# A nanobody against a TonB C-terminal domain

The surface we are looking at belongs to a TonB C-terminal domain-containing protein from Novosphingobium. The nanobody covered one face of a helix, the exposed edge of a neighbouring strand and part of the chain's N-terminal stretch.

Target sequence: MMKTAKTLALGLFAAACVAGPAHAQSVDWIRQVTRTIASKQTYPKAAQARGEEGTAKVKIYVAASGAVERAELVTPSGSTSLDREALALPSRTGSVPPPPGGATSVTVPITWKLL

Starting nanobody: QVQLQESGGGLVQAGGSLRLSCAVSGSISSINFPDWYRQAPGKQRELVASLLQTGDAYYADSVKGRFTITRDNAKNTVYLQMNSLKPEDTAVYYCHAEEIYVRGGYQDYDYWGQGTQVTVSS

Every structure and outcome here was computed, and none was checked by experiment. Residues are numbered sequentially along each chain, without an antibody numbering scheme. Each trial mutated the best design so far and was compared with it.

## Along the helix and the N-terminal stretch

We began with D35E and Y106F. The binder's Asp35, in CDR1, formed a salt bridge with the target's Arg31, while Tyr106, in CDR3, rested on the target's Ala38 and Ser39. Once both were introduced, predicted binding was about the same, and neither was kept. Glu35 preserved the bridge and Phe106 also reached the target's Arg35, so retaining the charge and the ring apparently sufficed.

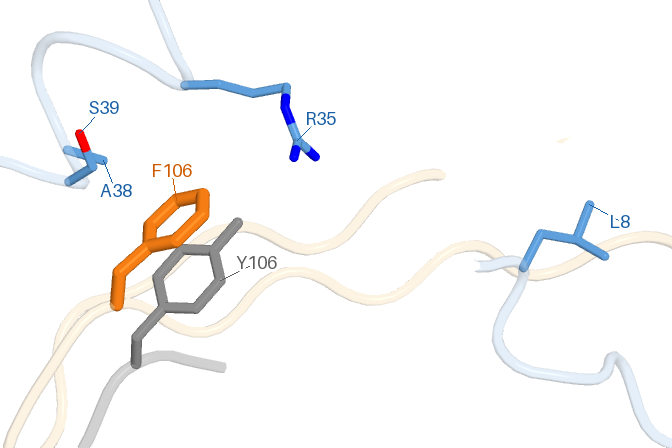
Y106F near the target's Arg35, Ala38 and Ser39, with the old side chain gray, the new one orange and target residues blue. In every panel, a dashed line is a polar contact in that particular model; only those that persist from model to model count as bonds in the text.

Next came D108T. This CDR3 aspartate had a backbone hydrogen bond with the target's Lys6 and a salt bridge with its Arg35. With threonine swapped in, the nanobody ended up a far weaker binder in the prediction. It could not be placed reliably, plausibly because this basic patch had lost an acidic partner.

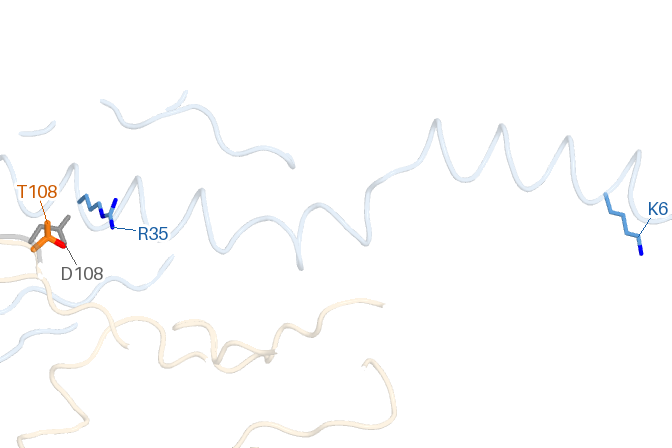
D108T with the target's Lys6 and Arg35.

S50G removed a CDR2 hydroxyl that hydrogen-bonded to the target's Arg31. The computed call: binding was down. No dependable pose emerged, and either the missing bond or glycine's flexibility could have been responsible.

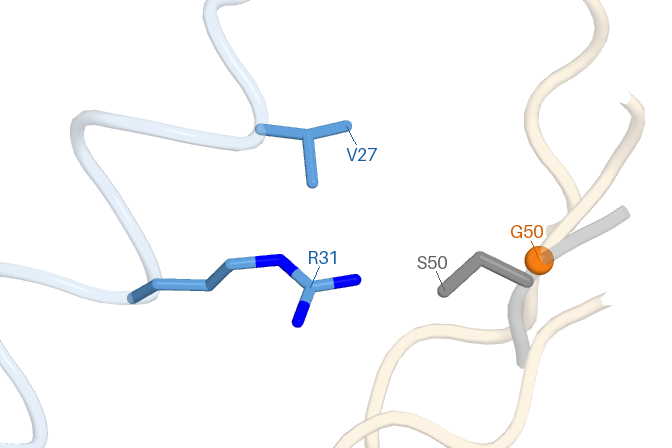
S50G with the target's Val27 and Arg31.

I100T and D110Y came together in CDR3. Ile100 lay against the target's Thr34, and Asp110 paired with its Lys6 and the backbone of its Thr4. The modelled complex bound far less tightly. With the pose uncertain, we could not divide the blame.

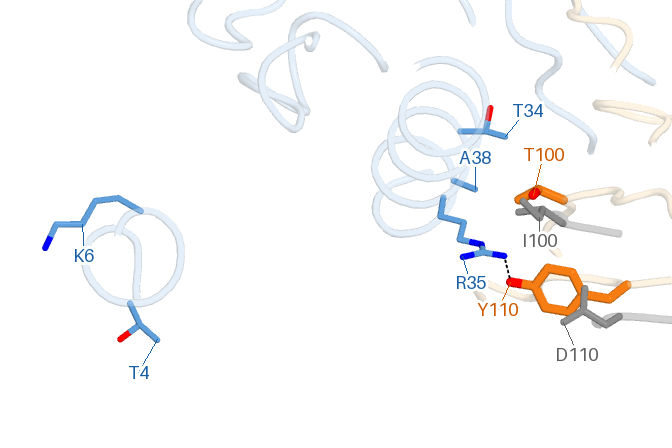
I100T and D110Y with the target's Thr4, Lys6, Thr34 and Arg35.

## From the helix to the strand edge

We then tried F33E with V102Y. Phe33, in CDR1, covered the target's Ile30, Arg31 and Thr34. Val102, in CDR3, touched the target's Gln41, Tyr43 and Trp112, and its backbone hydrogen-bonded to Thr111 and Lys113. By the model's reckoning, this variant was a weaker binder. Its placement was unreliable, leaving either mutation a suspect.

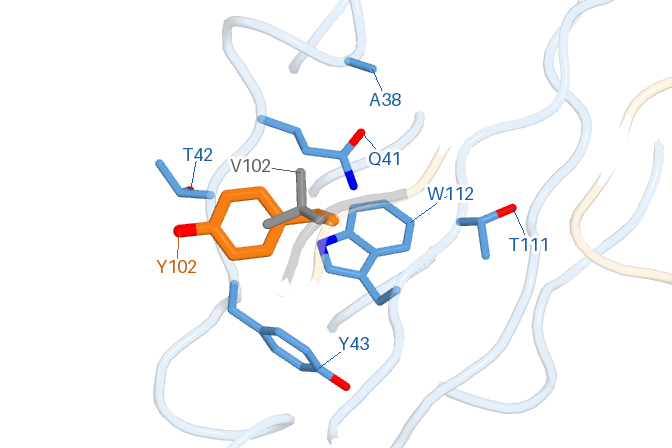
V102Y, made alongside F33E, with the target's Gln41, Tyr43 and Trp112.

The following trial made V102Y alone, replacing that same valine at the strand edge. Once it was introduced, the predicted interaction strengthened greatly, and this became the best design so far. Tyr102 kept the backbone bonds and added the target's Thr42, probably filling the space between helix and strand more fully. That implicated F33E in the previous loss, perhaps because it put a charge against a largely nonpolar patch.

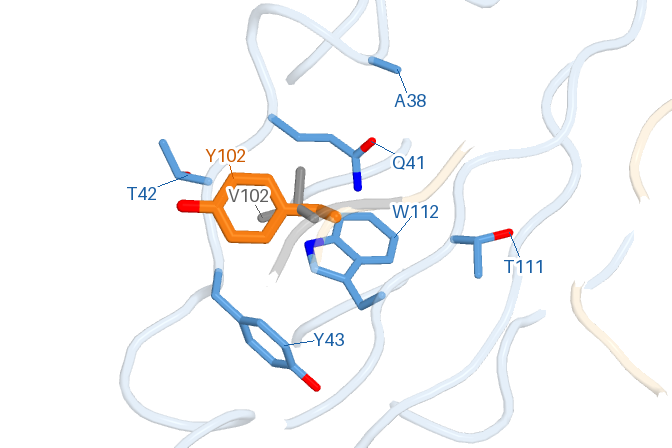
V102Y with the target's Gln41, Thr42, Tyr43 and Trp112.

## The two ends of the helix

Y58G and Y106V removed two rings: Tyr58, in CDR2, against the target's His23 and Val27, and Tyr106, against its Ala38 and Ser39. With both swapped in, the nanobody ended up a weaker predicted binder. Gly58 only grazed His23, while Val106 retained both neighbours. Less covered surface could explain the loss, though neither mutation was isolated.

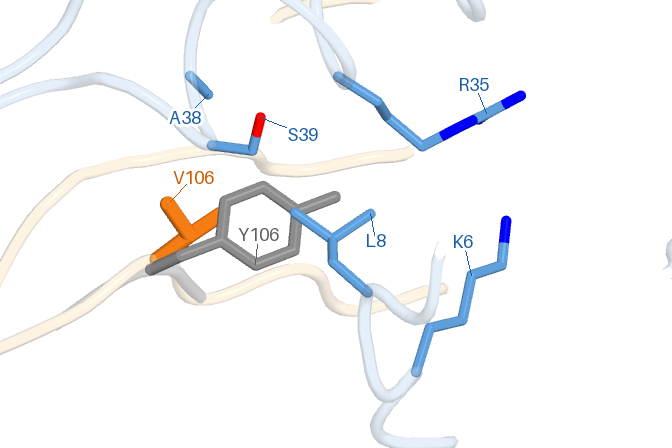
Y106V, made alongside Y58G, with the target's Arg35, Ala38 and Ser39.

Y58S then changed only the tyrosine lying on the target's His23 and Val27. The modelled call: binding was roughly flat, and the mutation was not kept. Ser58 merely brushed Val27, so the ring seemed dispensable. The previous loss more likely came from Val106 or from glycine itself.

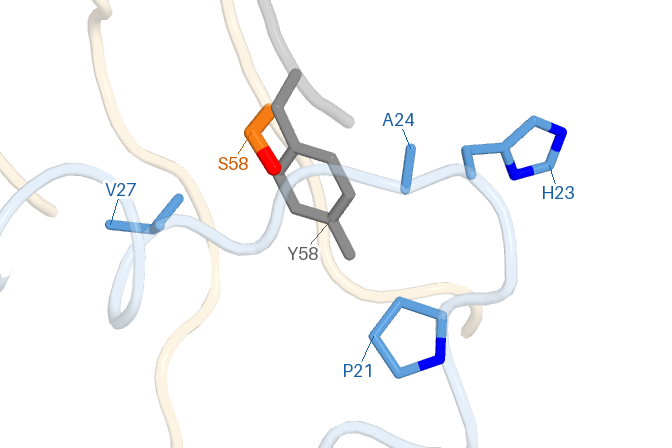
Y58S with the target's His23 and Val27.

L52T altered a CDR2 leucine that only skimmed the target's Ile30. The resulting complex was predicted to bind far less tightly. Thr52 skimmed Ile30 too, and the binder's Gln53 lost contact with the target's Thr107. Such small changes hardly explained the drop, although the loop may have shifted in this setting.

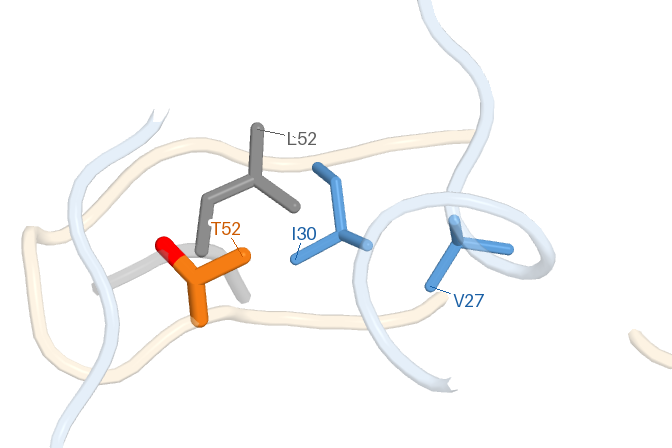
L52T with the target's Val27 and Ile30.

S50M was paired with Y109R. Ser50 now touched the target's Val27 as well as bonding to its Arg31, and Tyr109, in CDR3, lay on its Lys3 and Ala5. By the model's reckoning, this was a far weaker binder. No trustworthy pose was found. Methionine might have crowded the helix, or arginine might have repelled the nearby lysines.

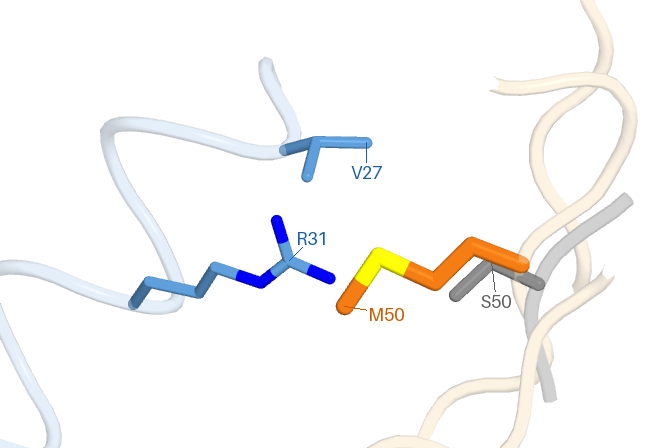
S50M, made alongside Y109R, with the target's Val27 and Arg31.

Y106K returned to the ring over the target's Ala38 and Ser39. Once lysine was introduced, the computed interaction weakened sharply. Lys106 held only Ala38. A slender, positive side chain near the target's Arg35 was probably a poor substitute for a flat ring.

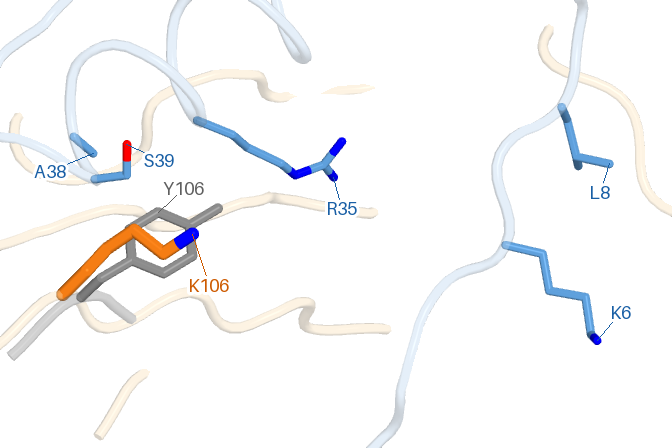
Y106K with the target's Arg35, Ala38 and Ser39.

## Across the strand face

Y101V shortened a CDR3 residue lying across the target's Thr111 and Lys113. With valine swapped in, the nanobody was expected to bind much as before, so tyrosine stayed. Val101 kept both contacts, though the binder's Arg103 lost the target's Leu114. A modest hydrophobic side chain seemed enough here.

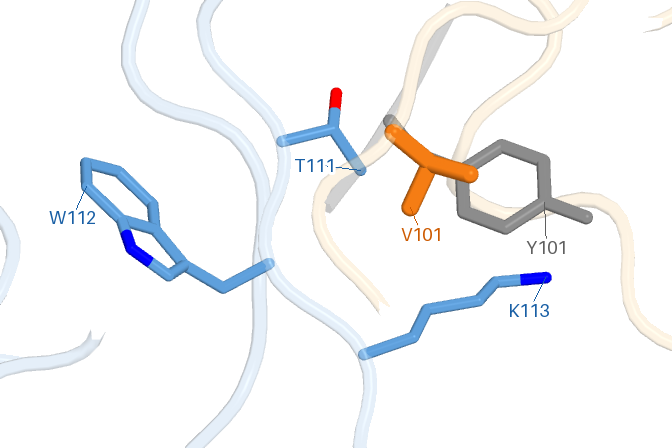
Y101V with the target's Thr111 and Lys113.

Next were Q53F and I100M. Gln53, in CDR2, hydrogen-bonded to the target's Lys57 and touched its Thr107 and Pro109, while Ile100 met its Thr34. The predicted call: binding was far down. Phe53 added the target's Val108 and Met100 its Arg35, but the bonds to Lys57 vanished. Extra contact evidently did not compensate, whichever mutation was responsible.

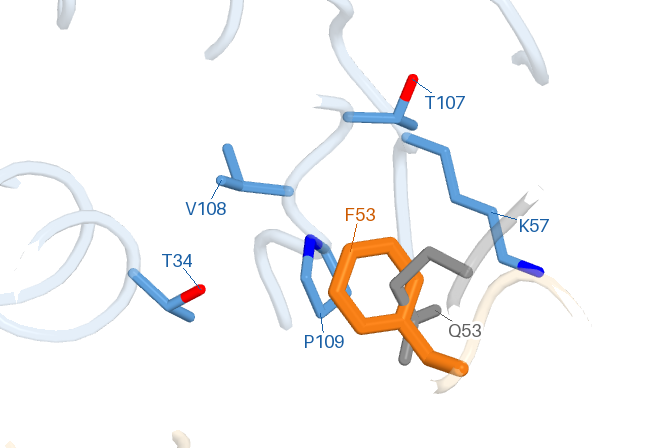
Q53F, made alongside I100M, with the target's Lys57, Thr107, Val108 and Pro109.

Y101R again replaced the tyrosine over the target's Thr111 and Lys113. The modelled complex bound far less tightly. Its geometry was uncertain, but repulsion from Lys113 was a reasonable explanation.

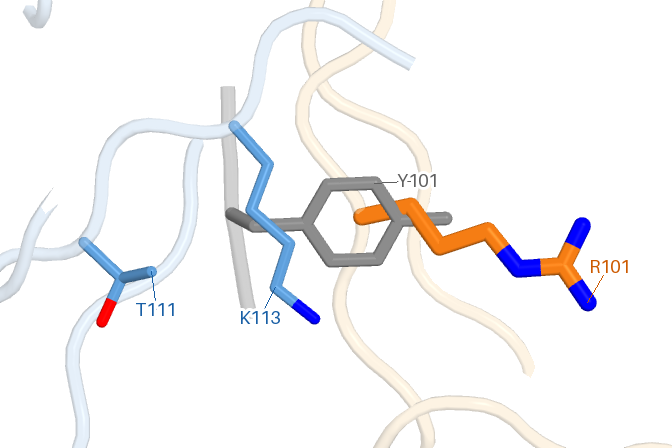
Y101R with the target's Thr111 and Lys113.

Y101K put lysine in place of that same ring. By the model's reckoning, it made a far weaker binder. Again the pose was unresolved. Since valine had been tolerated, positive charge looked more troublesome than losing the ring.

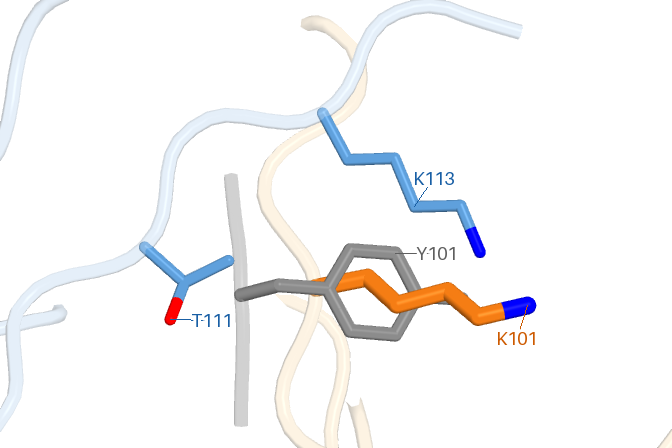
Y101K with the target's Thr111 and Lys113.

## Around the rim and CDR2

Y58S reappeared, now with D110K. Tyr58 touched the target's His23 and Val27, and Asp110 engaged its Thr4 and Lys6. Once both were introduced, the predicted interaction strengthened, and the pair entered the best design so far. Ser58 made only glancing contacts. Lys110 gave up the aspartate's partners and sat near the target's like-charged Arg35, which the binder's Tyr106 now touched. Because Y58S alone had been neutral, D110K probably mattered, but its contacts did not explain the gain.

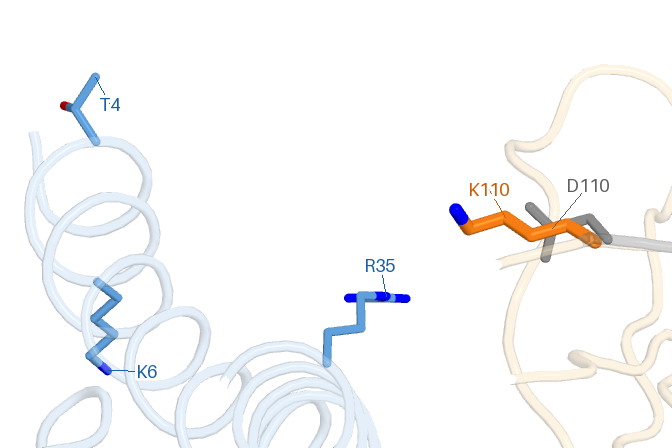
D110K, made alongside Y58S, with the target's Thr4, Lys6 and Arg35.

Q53L and I100N revisited the glutamine bonded to the target's Lys57 and the isoleucine against its Thr34. With these swapped in, the nanobody ended up a far weaker binder in the model. Leu53 touched the target's Thr107, Val108 and Pro109 but lost Lys57. Asn100 made only faint contacts, and the binder's Asp108 lost its bridge to the target's Arg35. Any of these losses could have contributed.

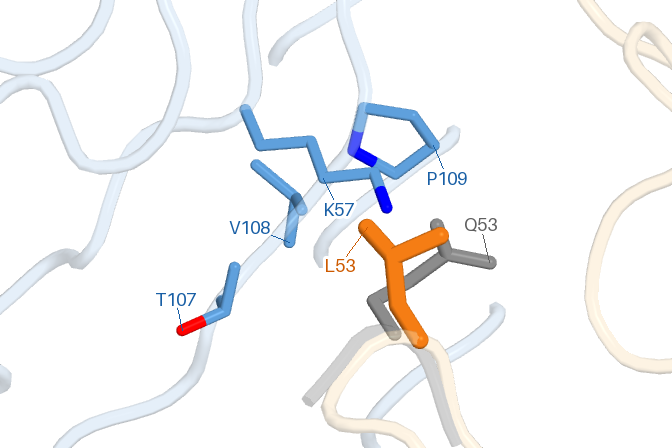
Q53L, made alongside I100N, with the target's Lys57, Thr107, Val108 and Pro109.

We also tried P34L with L52T. The binder's Pro34, in CDR1, had no steady target contact, and Leu52 lightly brushed the target's Val27 and Ile30. The computed call: binding was far up, and both were kept. Leu34 made no steady contact either, but Thr52 settled against Val27 and Ile30. The binder's Phe33 gained Val27, Asp56 gained Ile30 and Ser50 regained its bond to Arg31, while Gln53 lost its backbone bond to the target's Lys57. Since L52T alone had hurt an earlier design, replacing proline may have let the loops reseat, though P34L was never tested alone.

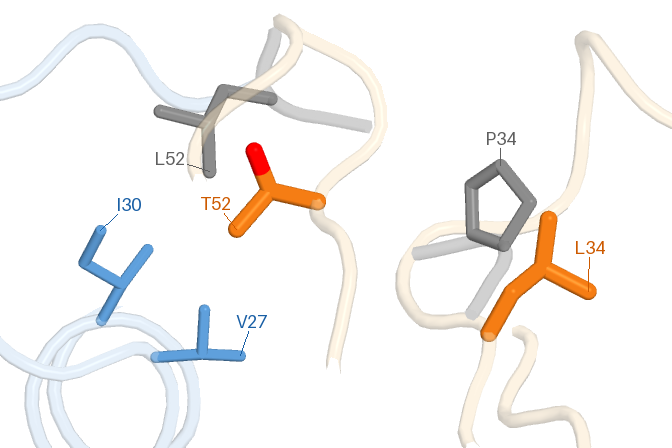
P34L and L52T with the target's Val27 and Ile30.

## The whole interface

That design was the best overall. It carried P34L, L52T, Y58S, V102Y and D110K, had a confidently modelled interface and was predicted to bind far better than the start.

Final nanobody: QVQLQESGGGLVQAGGSLRLSCAVSGSISSINFLDWYRQAPGKQRELVASLTQTGDASYADSVKGRFTITRDNAKNTVYLQMNSLKPEDTAVYYCHAEEIYYRGGYQDYKYWGQGTQVTVSS

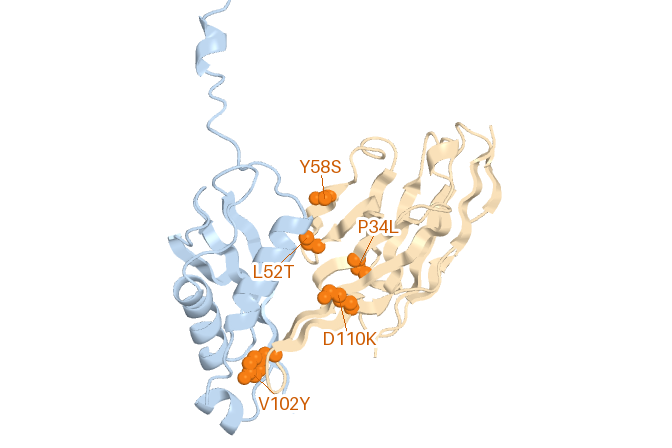
The final complex, with the target pale blue, the binder pale orange and side chains that differ from the start as orange spheres.

So what did this target want? At the strand edge, the predictions favored tyrosine at binder position 102, reaching the target's Gln41, Thr42, Tyr43 and Trp112 while its backbone paired with Thr111 and Lys113. Next door, position 101 took tyrosine or valine.

Along the helix, they favored aromatic rings at binder positions 33 and 106, a small hydroxyl at 50, and acids at 35, 98 and 108 facing the target's Arg31 and Arg35. Thr52 suited the target's Val27 and Ile30 only in the design that also carried Leu34. Position 58 needed no ring, and 110 needed no acid.

The predictions argued against positive charge at binder positions 101 and 106, and against removing the acid at 108 or the ring at 33. Gln53 and Ile100 also seemed best left alone, although they were only ever changed in pairs of mutations.